# Fitting a helical minibinder to YrkL

A tryptophan flanked by two tyrosines marks one loop of the binding site on YrkL, an NAD(P)H oxidoreductase from Bacilli. The starting binder has 76 residues and three helices. All structures and binding outcomes here are computed, not measured.

Target sequence: MKTLVLVFHPNITESRGNRHLLQEIEKYSDVTIHDVYASYPDGKIDVELEQQLVENHDRIIFQFPFYWYSAPALLKKWLEEVIAHGWAFGTNGDKMKDKEFLPAVTTGVDEEGYTPDGLVKFNVSELLRPLEATTHFVGAYYLAPFTVHGVGHQSDEELSQKAQEYVDYALSPELIAV

Starting binder: MTLAEQAEAAIEELEEMLRQSREDQAAGDTSPEAKRRRMARGDRVPVVLQRLEALAAETGSPEIKQAVLYFLQMQY

This is the structural model for those sequences.
């Protein structure tokens, strides 16, 4: 199984959470890392390049921090431009069919905040429904998100343990589509 | 310094670090120096934000609590 990790953090080395996750998963030879913000600092996405990267892999991991309870802006732009008619849907648009999509998300707010009685009122899975809907539309399989909550309240040792959990989950061949 | 002044200083430091993060991202600078700046901010943000959280709890100030929530959206 070939896995592509699309990293959507504006400054990955600044992120303790996303950095720990990336540093662990990049150790695996069947994993390709693509830092999208670093590749496109002006936001001008090379659609053909991105489409070729996706075509060459079986599982696509979207690794990103939650900014305002959602994806960073470049991830939304990526979806709008890369998920194109004639490639992902429409006539001859079968390039996403049967691929696996896996969100890997970090948050500042603790897990308790992502409950009906918490600050956020909704859990992370609920807030990712637009990505789940996109996955369904293009005929891909949506895998249950991996989440690291409350990154600022975790030690480096705790984040390292979360990074090991991330690898064990995200690279498992036994994941079941939601 | 009063608790309000301490909170203001923490907020100003977090704002400045956010501004610097946006500048570094837009510049696309991948130099070793830029990498060190990014790492230093990543280490500093939790320290300052935890201080602001403590000030929010101690003062009960809605304004300080709102500031904490704002910076929590610009994570990690």
């Amino acid at each position: 199984m070939k896995t592509l990790v699309l990293v959507f953090h504006p400054n990955i080395t600044e992120s303790r959470g996303n950095r720990h996750l990336l540093q662990e998963i990049e150790k695996y030879s069947d994993v390709t890392i693509h830092d999208v913000y670093a590749s496109y600092p002006d936001g001008k996405i090379d659609v053909e390049l991105e489409q070729q990267l996706v075509e060459n892999h079986d599982r696509i991991i979207f690794q990103f921090p939650f900014y305002w309870y959602s994806a960073p802006a470049l991830l939304k732009k990526w979806l709008e431009e890369v998920i194109a008619h004639g490639w992902a849907f429409g006539t001859n648009g079968d390039k996403m069919k049967d691929k696996e999509f896996l969100p890997a998300v970090t948050t500042g707010v603790d897990e308790e905040g992502y409950t009906p009685d918490g600050l956020v009122k909704f859990n992370v899975s609920e807030l990712l429904r637009p990505l789940e809907a996109t996955t369904h539309f293009v005929g891909a399989y949506y895998l249950a998100p991996f989440t690291v909550h409350g990154v600022g309240h975790q030690s480096d040792e705790e984040l390292s343990q979360k990074a090991q959990e991330y690898v064990d989950y995200a690279l498992s061949p036994e994941l079941i589509a939601v | 310094m009063t608790l309000a002044e301490q909170a203001e200083a923490a907020i100003e430091e977090l704002e400045e670090m956010l501004r610097q993060s946006r500048e570094d991202q837009a510049a696309g600078d991948t130099s070793p120096e830029a990498k060190r700046r990014r790492m230093a901010r990543g280490d500093r943000v939790p320290v300052v934000l935890q201080r602001l959280e403590a000030l929010a709890a101690e003062t009960g100030s809605p304004e300080i609590k709102q500031a904490v929530l704002y910076f929590l959206q610009m994570q990690y």

Each design applies its replacements to the best design so far and is compared with it.

## 1. T30R

Problem: Is the T30R variant predicted to be a stronger binder than the starting design?

Solution: No, weaker, so it is dropped. The binder's loop residue Thr30 has no steady partner, whereas arginine reaches the target's Ala38. However, binder Gln25 loses its hydrogen bond to the target's Pro41 backbone, which may outweigh the gain.

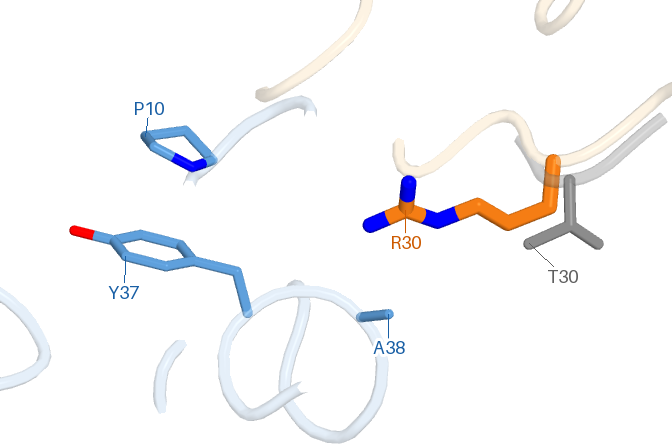
T30R near target Pro10, Tyr37 and Ala38, with the old side chain gray, the new one orange and target residues blue. Only one of the repeated predictions is pictured each time, with dashes for its possible hydrogen bonds; the description keeps to bonds found in a majority of the models.

## 2. Q25E/R38Q

Problem: What is the expected binding outcome of Q25E/R38Q?

Solution: Likely improved, and both are kept. In helix 1, Glu25 still touches the target's Pro10 but gives up Tyr37 and the Pro41 hydrogen bond. In helix 2, Gln38 stays against target Thr13 and Glu14 but releases Asn11. Binder Gln73 gains a backbone hydrogen bond with target Trp68, so the local losses may let helix 3 settle better.

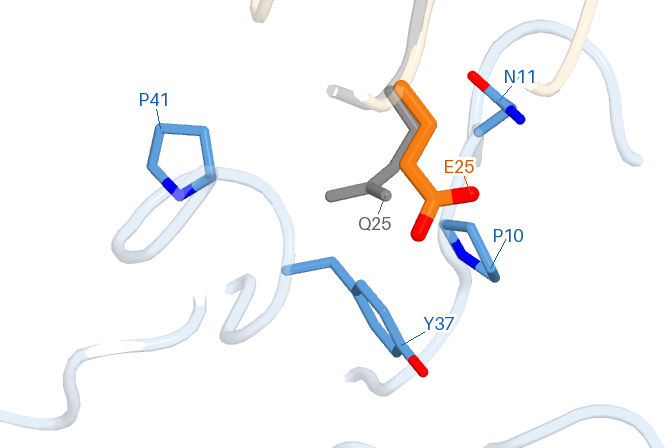
Q25E beside target Pro10, Asn11, Tyr37 and Pro41.

## 3. Q38E/L72Y/Y76F

Problem: Is Q38E/L72Y/Y76F neutral for predicted binding?

Solution: No, it is highly detrimental and is discarded. Glu38 adds a hydrogen bond to the target's Thr13, and Tyr72 in helix 3 adds one to His153. But the binder's last residue, now Phe76, lies against target Glu14, abandoning its backbone bonds to Ser15, Asn18 and Thr106. Losing that anchor may matter most, though no replacement is isolated.

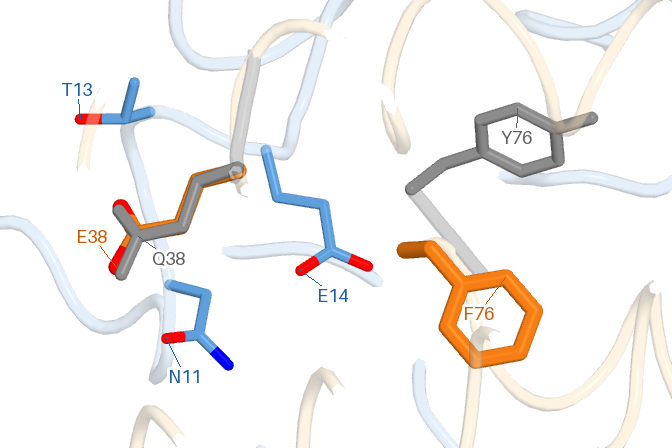
Y76F and Q38E with target Asn11, Thr13 and Glu14, the old binder laid onto the new pose.

## 4. Q50N

Problem: Does Q50N damage the modelled interface?

Solution: No, it likely benefits binding and is carried forward. Asparagine in helix 2 keeps glutamine's hydrogen bond to the target's Gly152 backbone, and binder Pro46 now meets that glycine too. The shorter amide plausibly draws the helix closer.

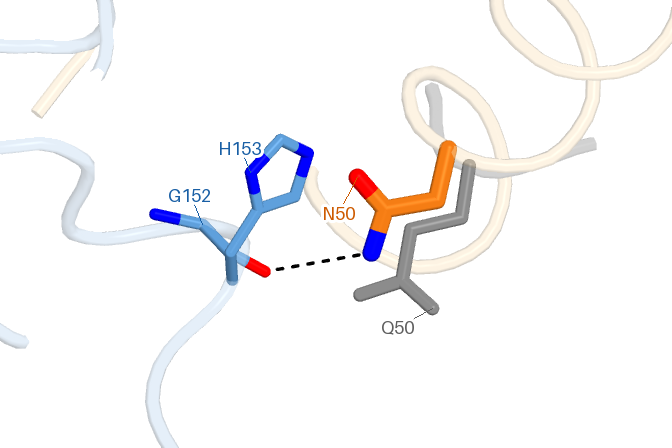
Q50N beside target Gly152 and His153.

## 5. Q38R/L69E/L72P

Problem: Is Q38R/L69E/L72P likely to hurt the interaction?

Solution: Yes, severely in the prediction, so it is dropped. No reliable bound arrangement emerges. Arg38 was tolerated at the start, which casts suspicion on helix 3. Glutamate puts charge where Leu69 met the target's Leu119, and proline may distort the helix where Leu72 covered target Gly108 and Val109.

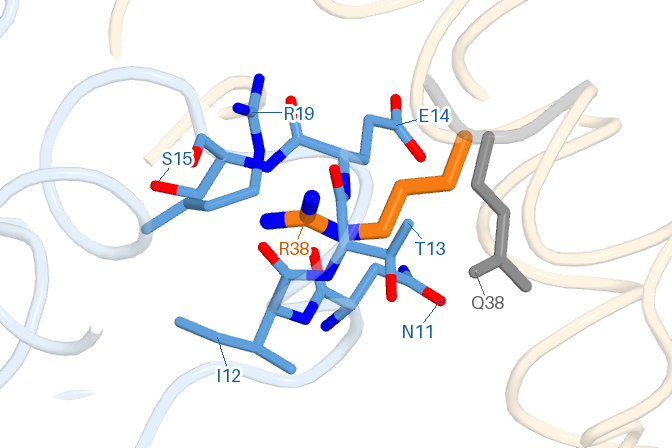
Q38R laid onto the earlier pose, with target Asn11, Ile12, Thr13, Glu14, Ser15 and Arg19.

## 6. K35H/Y70R

Problem: Is the K35H/Y70R variant predicted to bind more strongly?

Solution: No, far more weakly, and it is set aside. The binder can no longer be placed with confidence. Previously, Lys35 in helix 2 touched the target's Thr13, and Tyr70 in helix 3 rested against Trp68. Losing that aromatic pairing is a plausible cause, but histidine may share the blame.

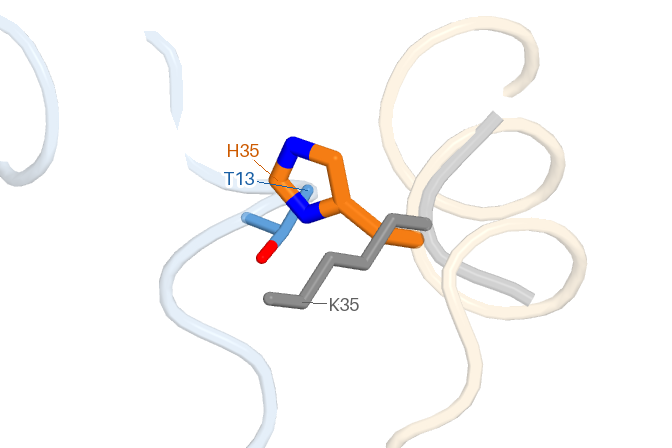
K35H laid onto the earlier pose, beside target Thr13.

## 7. T30R/D43E/Q75S

Problem: How is T30R/D43E/Q75S expected to affect binding?

Solution: It likely improves, and all three are kept. Arg30 again reaches the target's Ala38. Glu43 in helix 2 only grazes target Arg16, and Ser75 in the tail only grazes Tyr67 and Gly108, like their predecessors. Binder Met39 gains target Arg19, while Pro46 leaves Gly152. These contacts explain little. T30R fared worse alone in design 1, so its surroundings seem to matter.

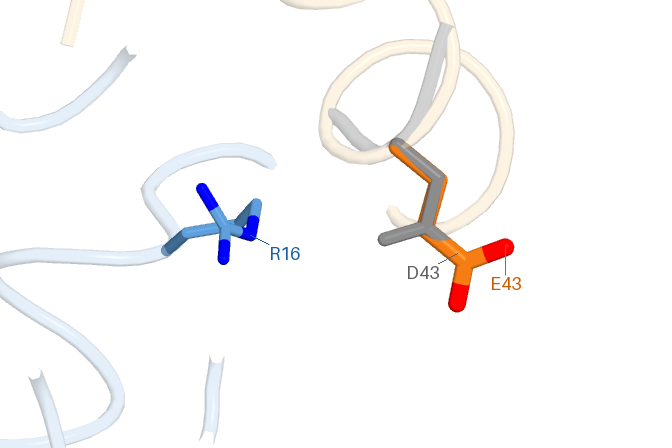
D43E beside target Arg16.

## 8. M39F

Problem: Is M39F a neutral change for predicted binding?

Solution: No, it is detrimental and is not kept. In helix 2, phenylalanine retains methionine's contact with the target's Arg19 but loses Thr13. Binder Glu43 gains a salt bridge to target Arg16, Pro46 regains Gly152, and Ser75 bonds to the Thr106 backbone. Yet binder Tyr76 loses its bonds to Asn18 and Thr106 and its contact with Gly108. The loosened terminus probably costs more.

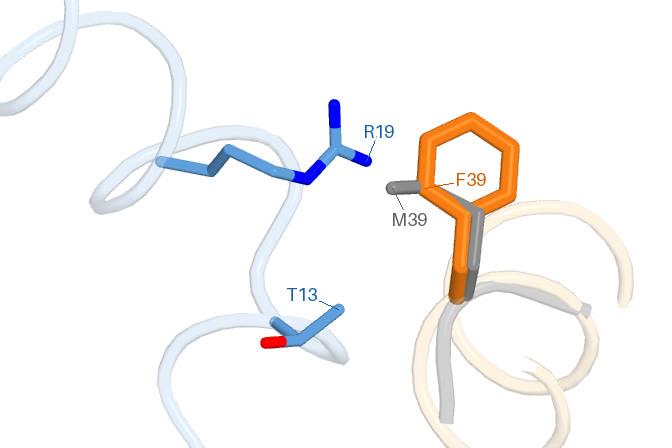
M39F beside target Thr13 and Arg19.

## 9. S21G/Q38E/Q73I

Problem: Does S21G/Q38E/Q73I damage the computed interface?

Solution: Yes, binding likely suffers greatly, so it is discarded. Gly21 in helix 1 keeps the backbone bond to the target's Asn11 but lacks serine's bond to Glu14. Glu38 gains bonds to target Thr13 while putting negative charge beside Glu14. Ile73 preserves the contacts with target Trp68 and Tyr69. The trouble may center on Glu14, since Q38E also featured in design 3.

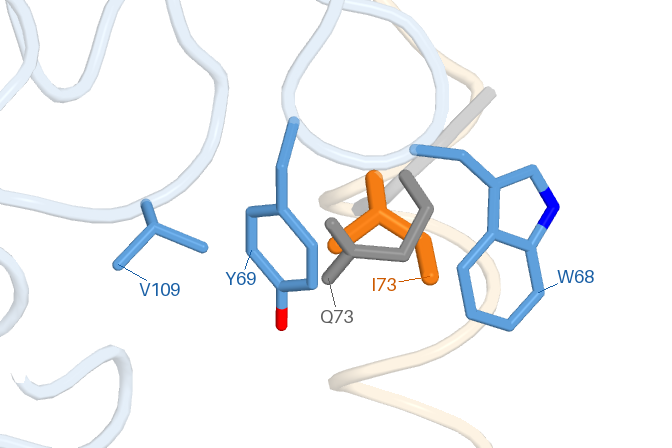
Q73I beside target Trp68, Tyr69 and Val109.

## 10. E25R/N50H/Q73K

Problem: Would E25R/N50H/Q73K be expected to hurt the interaction?

Solution: Yes, it likely hurts badly and is dropped. The model finds no dependable placement. Three contact points change together: Glu25 at the target's Pro10, Asn50 at Gly152, and Gln73 at Trp68 and Tyr69. Added bulk or positive charge could be responsible, but the effects cannot be separated.

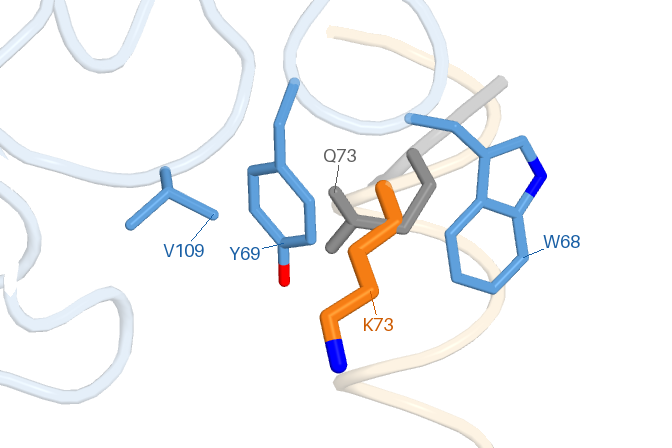
Q73K laid onto the earlier pose, with target Trp68, Tyr69 and Val109.

## 11. D29A/M39F/Y76G

Problem: Is the D29A/M39F/Y76G variant a stronger binder in the prediction?

Solution: Yes, stronger, and all three are carried forward. Loop position 29 has no steady partner before or after. Phe39 again keeps the target's Arg19 and loses Thr13, and the Glu43 salt bridge and Pro46 contact reappear. Gly76 gives up tyrosine's contacts with target Gly108, Val151 and Gly152 but holds all three backbone bonds, while binder Ser75 gains one with Gly108. Unlike in design 8, the terminus stays anchored, which may explain the difference.

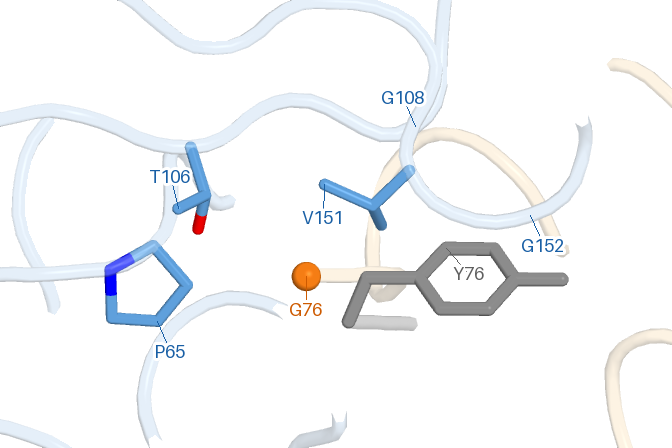
Y76G among target Pro65, Thr106, Gly108, Val151 and Gly152.

## 12. G76Y

Problem: What binding outcome is expected from G76Y?

Solution: Likely comparable, so glycine stays. Tyrosine recovers its contacts with the target's Gly108, Val151 and Gly152, while binder Ser75 loses its Gly108 bond. Both terminal residues bond to target Ser15, Asn18 and Thr106, suggesting that the backbone matters more than the ring.

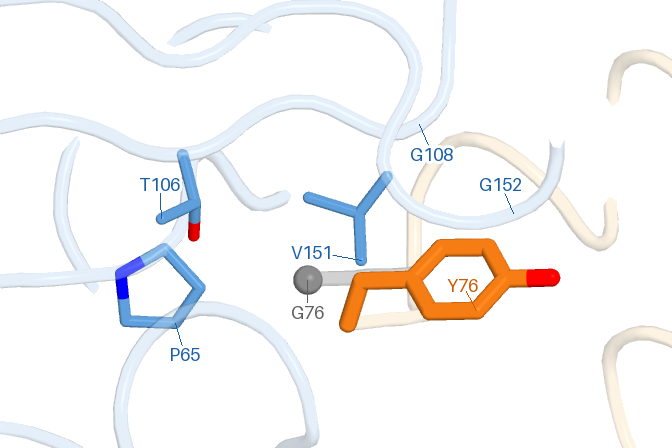
G76Y among target Pro65, Thr106, Gly108, Val151 and Gly152.

## 13. R30Y/E53D

Problem: Is R30Y/E53D neutral as far as modelled binding goes?

Solution: No, it is detrimental and is set aside. Tyr30 touches the target's Ala38 as arginine did. In helix 2, Asp53 appears too short to keep glutamate's hydrogen bond to target His153. Binder Asn50 picks up that histidine, apparently without compensating fully.

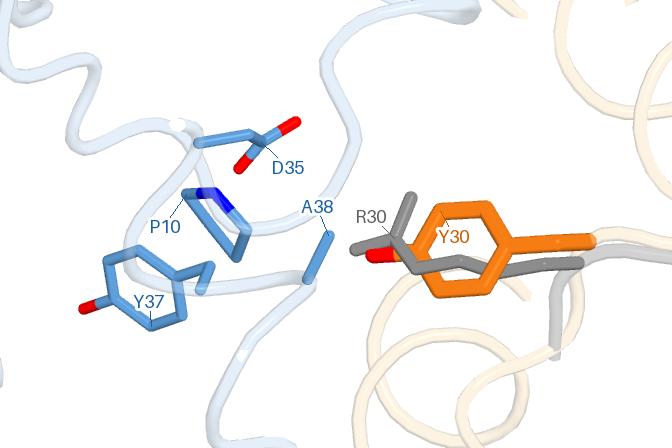
R30Y near target Pro10, Asp35, Tyr37 and Ala38.

## 14. S21P/E25L/K35Q

Problem: Does S21P/E25L/K35Q damage the predicted interface?

Solution: Yes, binding likely suffers heavily, and it is dropped. Pro21 loses serine's bonds to the target's Asn11 and Glu14, Leu25 leaves Pro10, and Gln35 loses lysine's faint contact with Thr13. Binder Leu49 now meets target Gly152 and His153, but Pro46, Asn50 and Ser75 lose their partners. Proline may bend helix 1 and shift the whole binder.

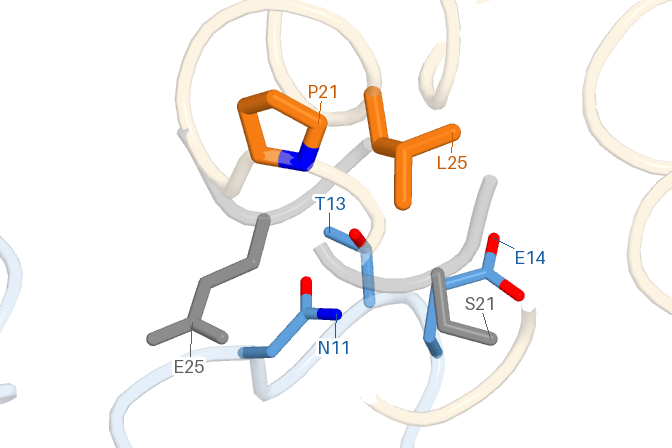
E25L and S21P with target Asn11, Thr13 and Glu14, the old binder laid onto the new pose.

## 15. K35T/L72I

Problem: Is K35T/L72I likely to hurt the interaction?

Solution: Yes, it is predicted to hurt greatly and is discarded. No convincing complex forms. Lys35 only brushed the target's Thr13, whereas Leu72 sat against Gly108 and Val109. Threonine and isoleucine both branch close to the backbone, which could strain the helices or spoil the fit.

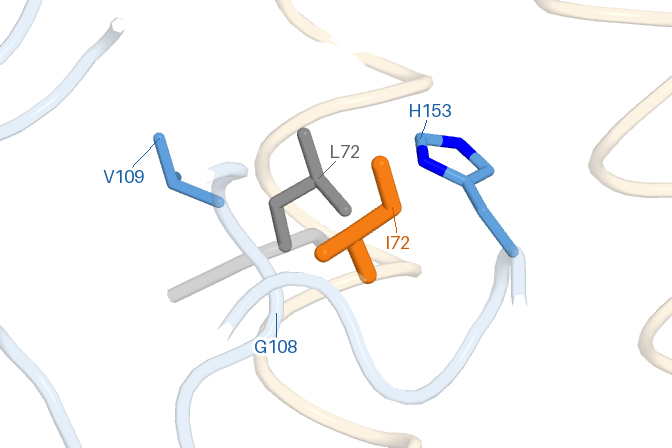
L72I laid onto the earlier pose, with target Gly108, Val109 and His153.

## What this target wants

The best overall is design 11, carrying Q25E/D29A/T30R/R38Q/M39F/D43E/Q50N/Q75S/Y76G. It is predicted to bind far better than the start, with a confidently modelled interface.

Final binder: MTLAEQAEAAIEELEEMLRQSREDEAAGARSPEAKRRQFARGERVPVVLNRLEALAAETGSPEIKQAVLYFLQMSG

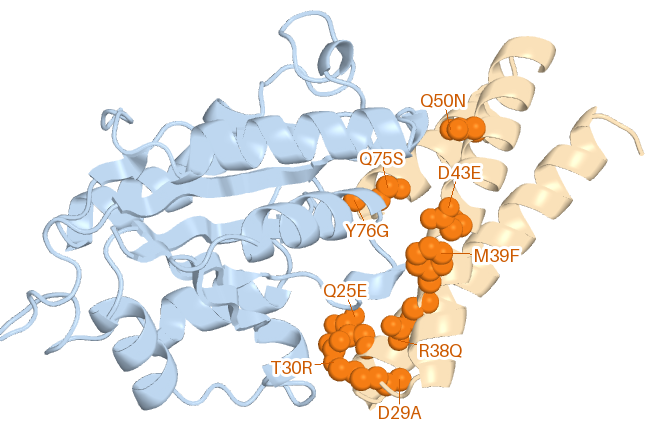
The final complex, with the target pale blue, the binder pale orange and side chains that differ from the start as orange spheres.

The predictions favor a binder terminus whose backbone bonds to the target's Ser15, Asn18 and Thr106, with glycine or tyrosine at position 76. In helix 3, they favor leucines at 69 and 72 against target Leu119 and Val109, and Tyr70 and Gln73 against Trp68.

Elsewhere they favor polar side chains of suitable length: binder Ser21, neutral Gln38 and positive Arg41 around target Glu14, the short amide of Asn50 at Gly152, and Glu53 reaching His153. Binder Glu43 pairs with target Arg16 and Arg19, though it also lies near the like-charged Asp156. Arg30 and Phe39 appear useful only in combination with other changes.

The predictions discourage proline at binder positions 21 and 72, glutamate at 38, new charges on the contact face of helix 3, and replacing Lys35 or Leu72. These warnings come from combined replacements, so each is tentative.